Biochemist: The target is the flagellar protein FliJ from Streptococcus equi. Where does the binder sit?

Structural biologist: Along a mostly helical surface, where leucines and tyrosines mix with polar side chains. Every structure and outcome here is computed, with nothing measured at the bench.

Biochemist: The target sequence is: MTALEKIRTAIRQKEEELEEQQEHYHQERLQMAAAHDELRGNYNQLQQLYASSYQAVSSYLRHYDASLITDQYTVLTRLIDDYQHRTEQCYHEQGRKMSQQEEAIDHHYRSQRQAIEKDITALRRQWREG

Our first lead, a 79-residue minibinder, is: MIDKESRDSKYGDKEKKIFSTFAVEFLADLIRVIPPFKGGDDDPFAYFRILLKIAEKFLESIDDDFKEIYSEIIEELER

Predicted structure:
Amino acid sequence: MTALEKIRTAIRQKEEELEEQQEHYHQERLQMAAAHDELRGNYNQLQQLYASSYQAVSSYLRHYDASLITDQYTVLTRLIDDYQHRTEQCYHEQGRKMSQQEEAIDHHYRSQRQAIEKDITALRRQWREG
Amino acid sequence: MIDKESRDSKYGDKEKKIFSTFAVEFLADLIRVIPPFKGGDDDPFAYFRILLKIAEKFLESIDDDFKEIYSEIIEELER
């Protein structure tokens, strides 16, 4: 294999590596977007569970003795509020972690791309000068 | 090599477990907080079965592993 053929092969290999890194990055971004949508959907469904539970229990309590339901409503309300608050805090924390992961993925890809492009530029110079 | 084409997102598994855990713990706490109603005419756990049906749809959409926990809750209510 001649020296020029080795350089041409190295350029092709680096160009393939660049394409592979771009596709990998694209797939990671799609997965992050899907995970974010899923997190939001699951959060909304869980908040709906709390609201539906309040409605179901409240309706059941109203059917029976009014003098006995005041304490039950208080306990129910506290339980619902506590879980809604804890779930909201968890949602915001997980969203923040996903944003940090997105930033790390973007930074890593840009660094890899820059290194590969630098290698290609150097190899193309060698090719022209040979 | 094509080892990253799976749509089983590694980013979603942790969140599924967290929110499924909240749902299970909530339902368990809800059952304990609401005392059995006296009265021979009404099933004291009828509304809990409605709530569990709603939770089942939620748990199935998030994490299949909690299907067993849902079944255990149903069994305990019917004991």

Each candidate mutates the current lead and replaces it only if it fares better. In the binder's first helix, Asp29 touches target Leu79 and hydrogen-bonds to target Tyr83; in the following loop, Phe37 rests on target Tyr60. Does Asp29→His with Phe37→Ile hurt binding?

Structural biologist: Yes, the prediction is worse, with no reliable placement of the binder. Losing the carboxylate or the ring might matter, but I can't separate them.

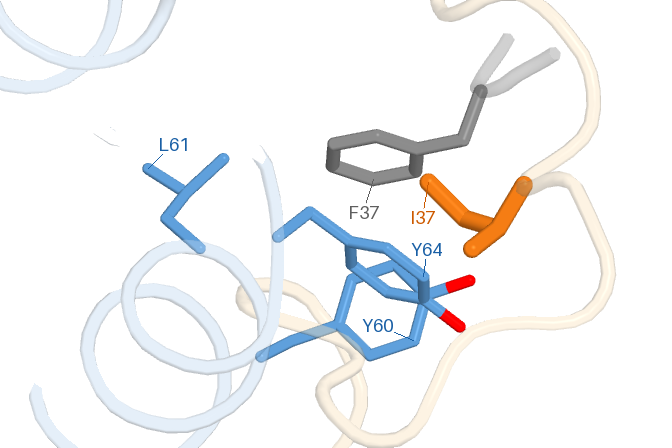
Phe37→Ile, overlaid on the lead's pose near target Tyr60, Leu61 and Tyr64, with the old side chain gray, the new one orange and target residues blue. The close-ups each come from a single predicted structure, whose polar contacts are dashed; the text goes by what most predictions agree on, which may be fewer bonds.

Biochemist: Tyr11 hydrogen-bonds to target Glu28 and touches its Gln31 and Met32, while Glu25 meets target Tyr83. What would you anticipate from Tyr11→Ile with Glu25→Gln?

Structural biologist: Essentially no predicted change. Ile11 touches target Met32 and Ala35, and Gln25 keeps a backbone hydrogen bond to target Tyr83. The binder's tyrosine hydroxyl seems dispensable.

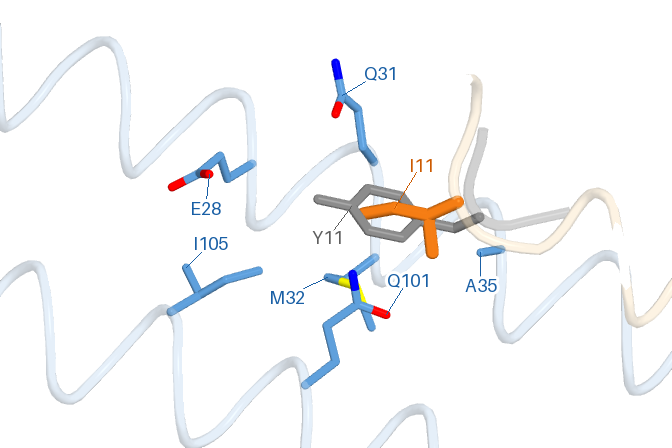
Tyr11→Ile near target Glu28, Gln31, Met32 and Ala35.

Biochemist: Glu15 lies against target Leu39, Gln94 and Met98, and second-helix Tyr47 against target Tyr60. Does Glu15→Asp with Tyr47→Arg strengthen, weaken or preserve binding?

Structural biologist: Preserves it, by this estimate. The shorter Asp15 keeps only target Leu39. Arg47 grazes target Tyr60, which binder Phe37 leaves, while binder Ile18 gains target Cys90. The lost contacts may contribute little.

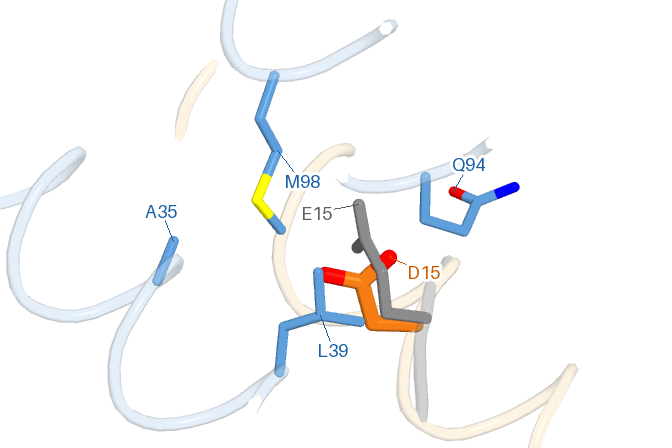
Glu15→Asp near target Leu39, Gln94 and Met98.

Biochemist: Two first-helix rings face the target: Phe19 meets its Leu39, Asn42, Tyr43, Leu46, Cys90 and Tyr91, and Phe26 its Leu49, Tyr50, Ser53, Leu79, Ile80 and Tyr83. Is Phe19→Met with Phe26→Leu a stronger or weaker candidate?

Structural biologist: Far weaker, as modelled, and its position is uncertain. Both replacements are hydrophobic, so ring size or shape may matter at one or both sites.

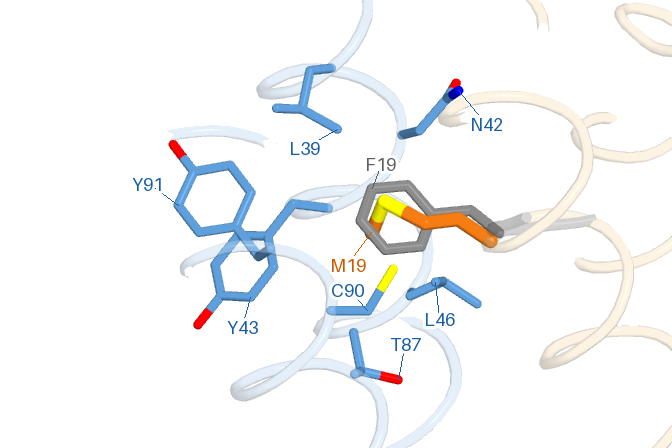
Phe19→Met near target Leu39, Tyr43, Leu46 and Tyr91.

Biochemist: Take Glu15 and Phe19, which share target Leu39. Does Glu15→Asn with Phe19→Gly hurt?

Structural biologist: No, predicted binding is essentially unchanged. Asn15 keeps that leucine, and Gly19 makes a backbone hydrogen bond to target Tyr91. Binder Lys10 gains a salt bridge to target Glu28, and binder Tyr11 and Ile18 reach target Ala35 and Tyr91, respectively. These gains may offset the missing ring.

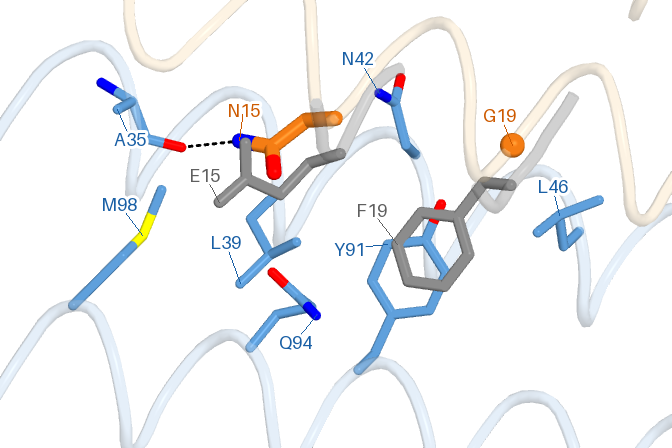
Phe19→Gly and Glu15→Asn near target Leu39, Leu46 and Tyr91.

Biochemist: First-helix Phe22 covers target Leu46, Tyr83, Arg86 and Cys90, and Phe37 touches target Tyr60. What do you expect from Phe22→Val with Phe37→Leu?

Structural biologist: About the same computed result. Val22 retains target Leu46 and Tyr83, while binder Leu51 loses target Ser53. Leu37 touches target Tyr64 and forms backbone hydrogen bonds with it and Tyr60, possibly balancing the losses.

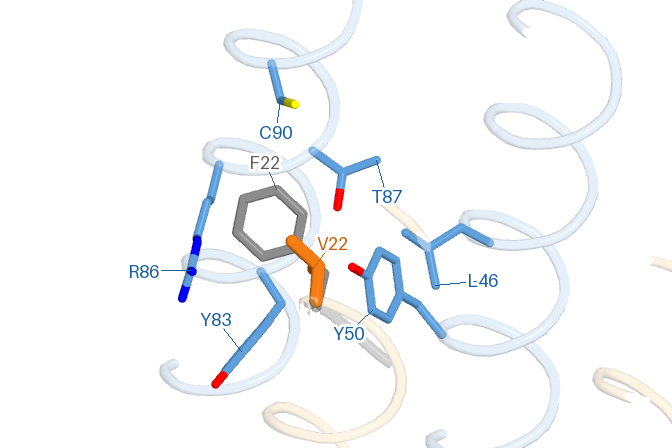
Phe22→Val near target Leu46, Tyr83, Arg86 and Cys90.

Biochemist: Phe26 sits among target Leu49, Tyr50 and Ile80, and second-helix Phe58 against target Gln45 and Leu46. What is your estimate for Phe26→Gly with Phe58→Leu?

Structural biologist: It weakens binding greatly, by this estimate, leaving no dependable complex. Glycine could leave a cavity and loosen the helix, though Leu58 may contribute.

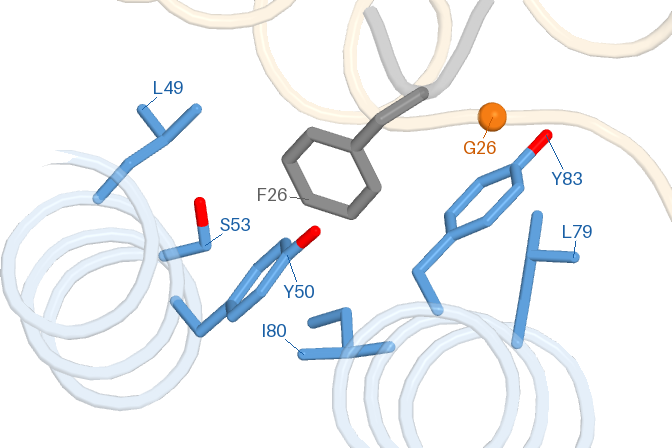
Phe26→Gly near target Leu49, Tyr50, Ile80 and Tyr83.

Biochemist: Would Tyr11→Ile, beside target Met32, with Phe26→Ala, beside target Tyr50, be stronger or weaker?

Structural biologist: Much weaker in the prediction, which settles on no clear arrangement. Ile11 is tolerated in another pairing, so I suspect Ala26. Alanine suits helices, which points toward lost packing as the cause.

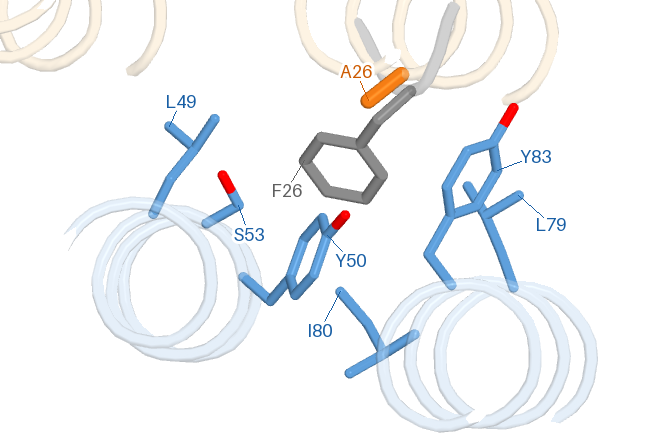
Phe26→Ala, overlaid on the lead's pose near target Leu49, Tyr50 and Tyr83.

Biochemist: Glu15 reaches target Leu39, Gln94 and Met98, and Phe58 target Gln45 and Leu46. Does Glu15→Gln with Phe58→Asn hurt?

Structural biologist: No, modelled binding holds steady. Gln15 keeps target Leu39 and Met98, while Asn58 only brushes target Gln45. The ring at 58 looks optional, casting more suspicion on the earlier Gly26.

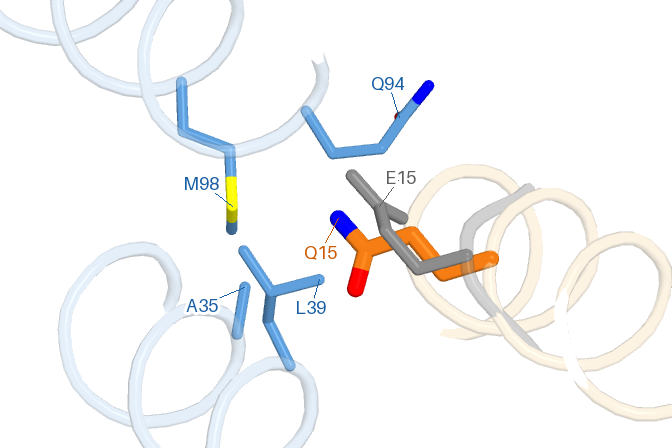
Glu15→Gln near target Leu39, Gln94 and Met98.

Biochemist: First-helix Leu30 contacts target Val57 and Leu79, and Tyr47 target Tyr60. What would Leu30→Trp with Tyr47→Ala do?

Structural biologist: Essentially nothing to predicted binding. Trp30 adds target Ser53, Ala56 and Leu76, and Ala47 touches target Ala56. There is apparently room for bulk at 30, without a net benefit in this pairing.

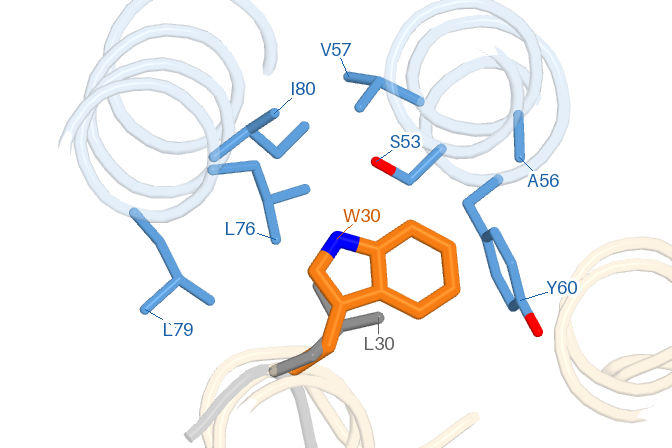
Leu30→Trp near target Ser53, Ala56, Val57, Leu76 and Leu79.

Biochemist: Phe19 nestles by target Leu39 and Leu46, while the binder's loop residue Asp42 skims target His63. How do you rate Phe19→Gln with Asp42→Thr?

Structural biologist: Greatly weakened, by this estimate, with no trustworthy docking. Burying an amide among leucines may be costly in a way glycine avoids, but the loop mutation could matter too.

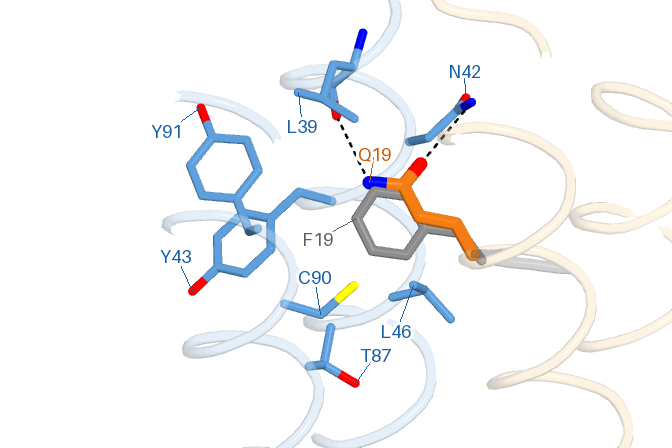
Phe19→Gln near target Leu39, Tyr43 and Leu46.

Biochemist: Is Phe26→Pro, beside target Tyr50 and Ile80, with Tyr47→Phe, beside target Tyr60, stronger or weaker?

Structural biologist: Far weaker, the prediction says, and the interface is unresolved. Position 47 accepts bigger changes elsewhere, so the likelier cause is Pro26, which removes the ring and can kink a helix.

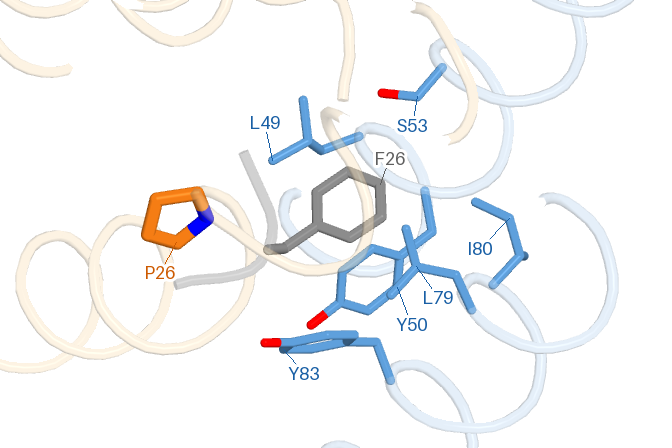
Phe26→Pro, overlaid on the lead's pose near target Tyr50, Ile80 and Tyr83.

Biochemist: Phe19 touches target Tyr43 and its neighbors, and Val33, late in the first helix, touches target Val75. Does Phe19→Pro with Val33→Tyr hurt?

Structural biologist: Yes, predicted binding falls, and no placement is convincing. Proline may distort the helix, or tyrosine may crowd the valine's spot.

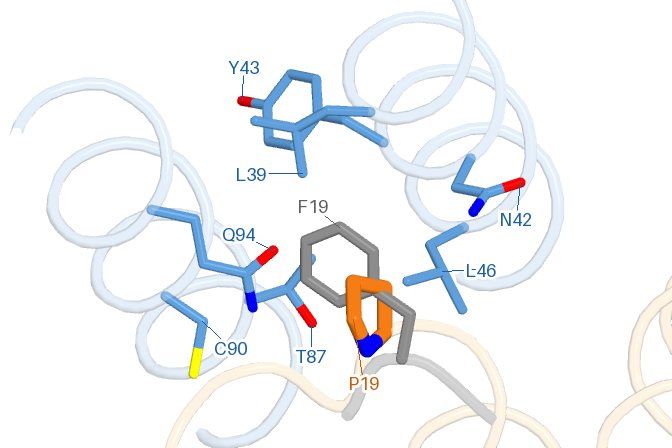
Phe19→Pro near target Leu39, Tyr43 and Leu46.

Biochemist: In the binder's loop, Phe37 meets target Tyr60 and Asp42 grazes target His63. What do you anticipate from Phe37→Arg with Asp42→Asn?

Structural biologist: Essentially no computed change. Arg37 just reaches target Tyr64, and binder Asn42 has no lasting contact. Neither original side chain seems essential.

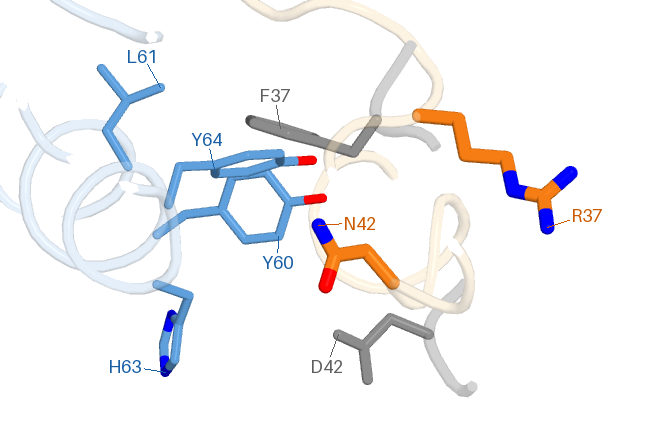
Phe37→Arg and Asp42→Asn near target Tyr60, His63 and Tyr64.

Biochemist: What is your estimate for Glu15→Asn, by target Leu39, Gln94 and Met98, with Phe37→Leu, by target Tyr60?

Structural biologist: It strengthens binding, by this estimate, and becomes the current lead. Asn15 keeps target Leu39, and Leu37 again touches target Tyr64 and makes backbone hydrogen bonds to it and Tyr60. Binder Ile54 gains target Ser52, while binder Phe19 loses target Cys90. Each mutation appears earlier in a neutral pair, where losing Phe19 or Phe22 may mask a benefit, but neither earns credit alone.

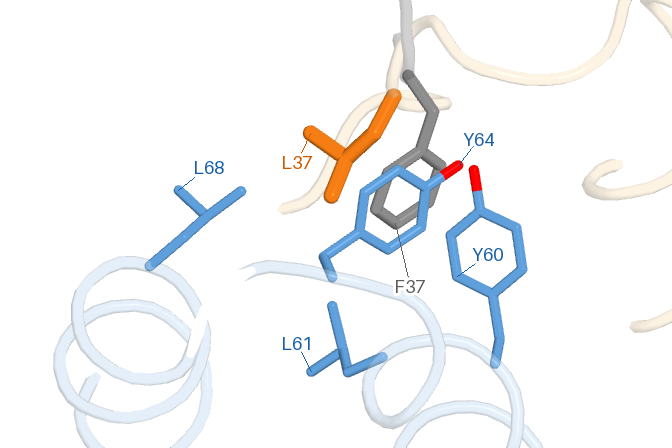
Phe37→Leu near target Tyr60, Leu61 and Tyr64.

Biochemist: In this lead, Phe19 contacts target Leu39, Asn42, Tyr43 and Leu46, and Phe22 target Leu46, Tyr83, Arg86 and Cys90. Is Phe19→Leu with Phe22→Pro stronger or weaker?

Structural biologist: Far weaker, as computed, with no credible bound arrangement. Valine is tolerated at 22, so proline's backbone strain is a suspect, as is losing both rings together.

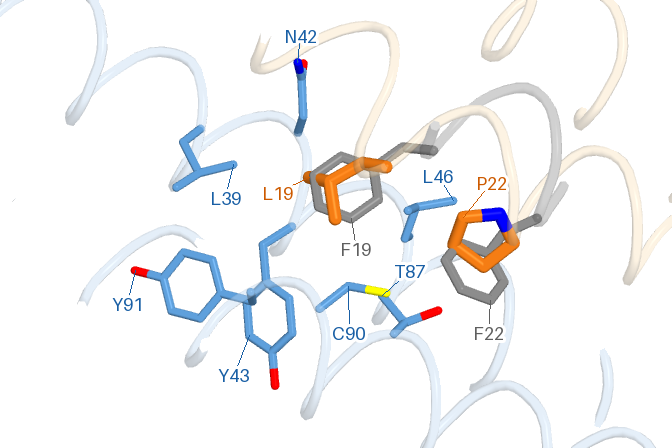
Phe19→Leu and Phe22→Pro near target Leu39, Tyr43, Leu46 and Cys90.

Biochemist: Asp29 touches target Leu79 and hydrogen-bonds to target Tyr83; second-helix Ala55 hardly reaches target Leu49. Does Asp29→Glu with Ala55→Gln hurt?

Structural biologist: No, it helps greatly in the prediction, and both mutations join the current lead. Glu29 keeps only target Leu79, and Gln55 has no stable target contact. Binder Glu25 trades its backbone bond to target Tyr83 for a salt bridge to target Arg86, and binder Ile18 and Phe19 gain target Cys90. Binder Leu30 and Ile54 lose target Val57 and Leu49, respectively. Glutamate favors helices more than aspartate and might help seat this one, but the contacts don't explain so large a gain.

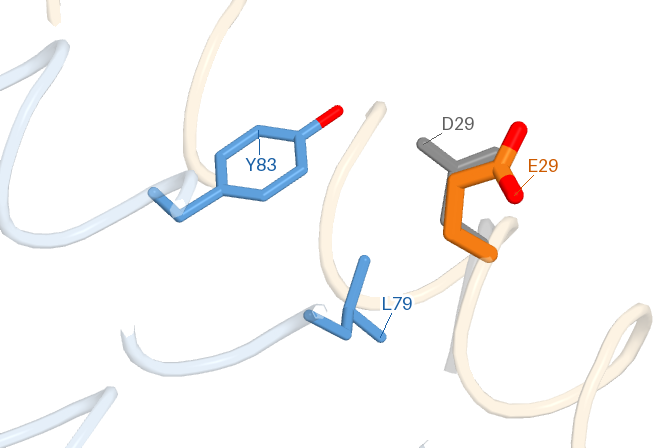
Asp29→Glu near target Leu79 and Tyr83.

Biochemist: First-helix Lys16 forms a salt bridge with target Glu38, and loop Pro44 has no steady target partner. What would Lys16→Arg with Pro44→Asp bring?

Structural biologist: Essentially no predicted change, so the lead stays. Arg16 keeps the bridge and Asp44 remains unengaged, suggesting either positive side chain serves.

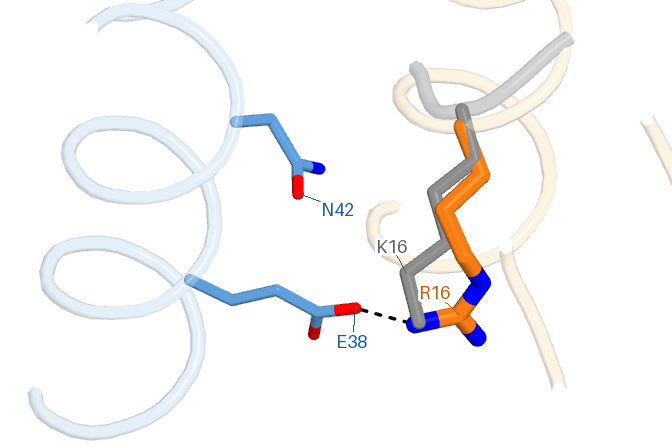
Lys16→Arg near target Glu38 and Asn42.

Biochemist: Which design is best overall?

Structural biologist: The one carrying Glu15→Asn, Asp29→Glu, Phe37→Leu and Ala55→Gln. It is predicted to bind far better than the start, with a confidently modelled interface: MIDKESRDSKYGDKNKKIFSTFAVEFLAELIRVIPPLKGGDDDPFAYFRILLKIQEKFLESIDDDFKEIYSEIIEELER

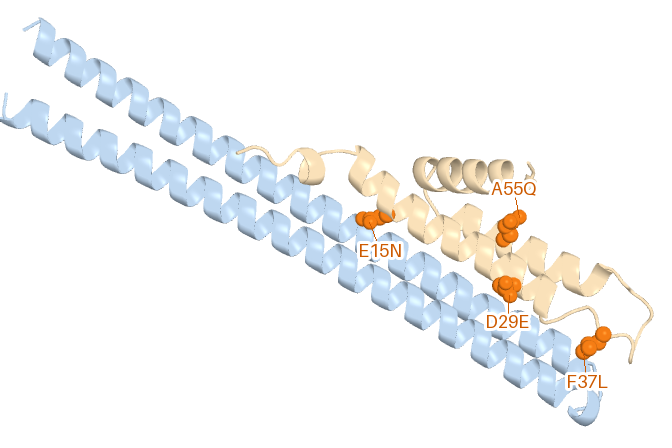
The whole final complex, target pale blue and binder pale orange, with side chains that differ from the start as orange spheres.

Biochemist: So what does this target want from a binder?

Structural biologist: The predictions favor an unbroken first helix presenting phenylalanines at 19, 22 and 26. Phe26, among target Leu49, Tyr50, Leu79, Ile80 and Tyr83, looks least replaceable: every candidate changing it fares far worse, though each carries a second mutation. Phe19, by target Leu39 and Leu46, is safest kept, despite the tolerated glycine, while 22 can accept a smaller hydrophobe.

Around that core, they favor Asn15 with Leu37, the latter against target Tyr64, and Glu29 with Gln55. The best model also has a positive side chain at 16 facing target Glu38 and a negative one at 25 facing target Arg86. Binder positions 11, 30, 47 and 58 allow some variety. The predictions argue against proline in the interface helix, shrinking Phe26 and, more tentatively, a polar side chain at 19.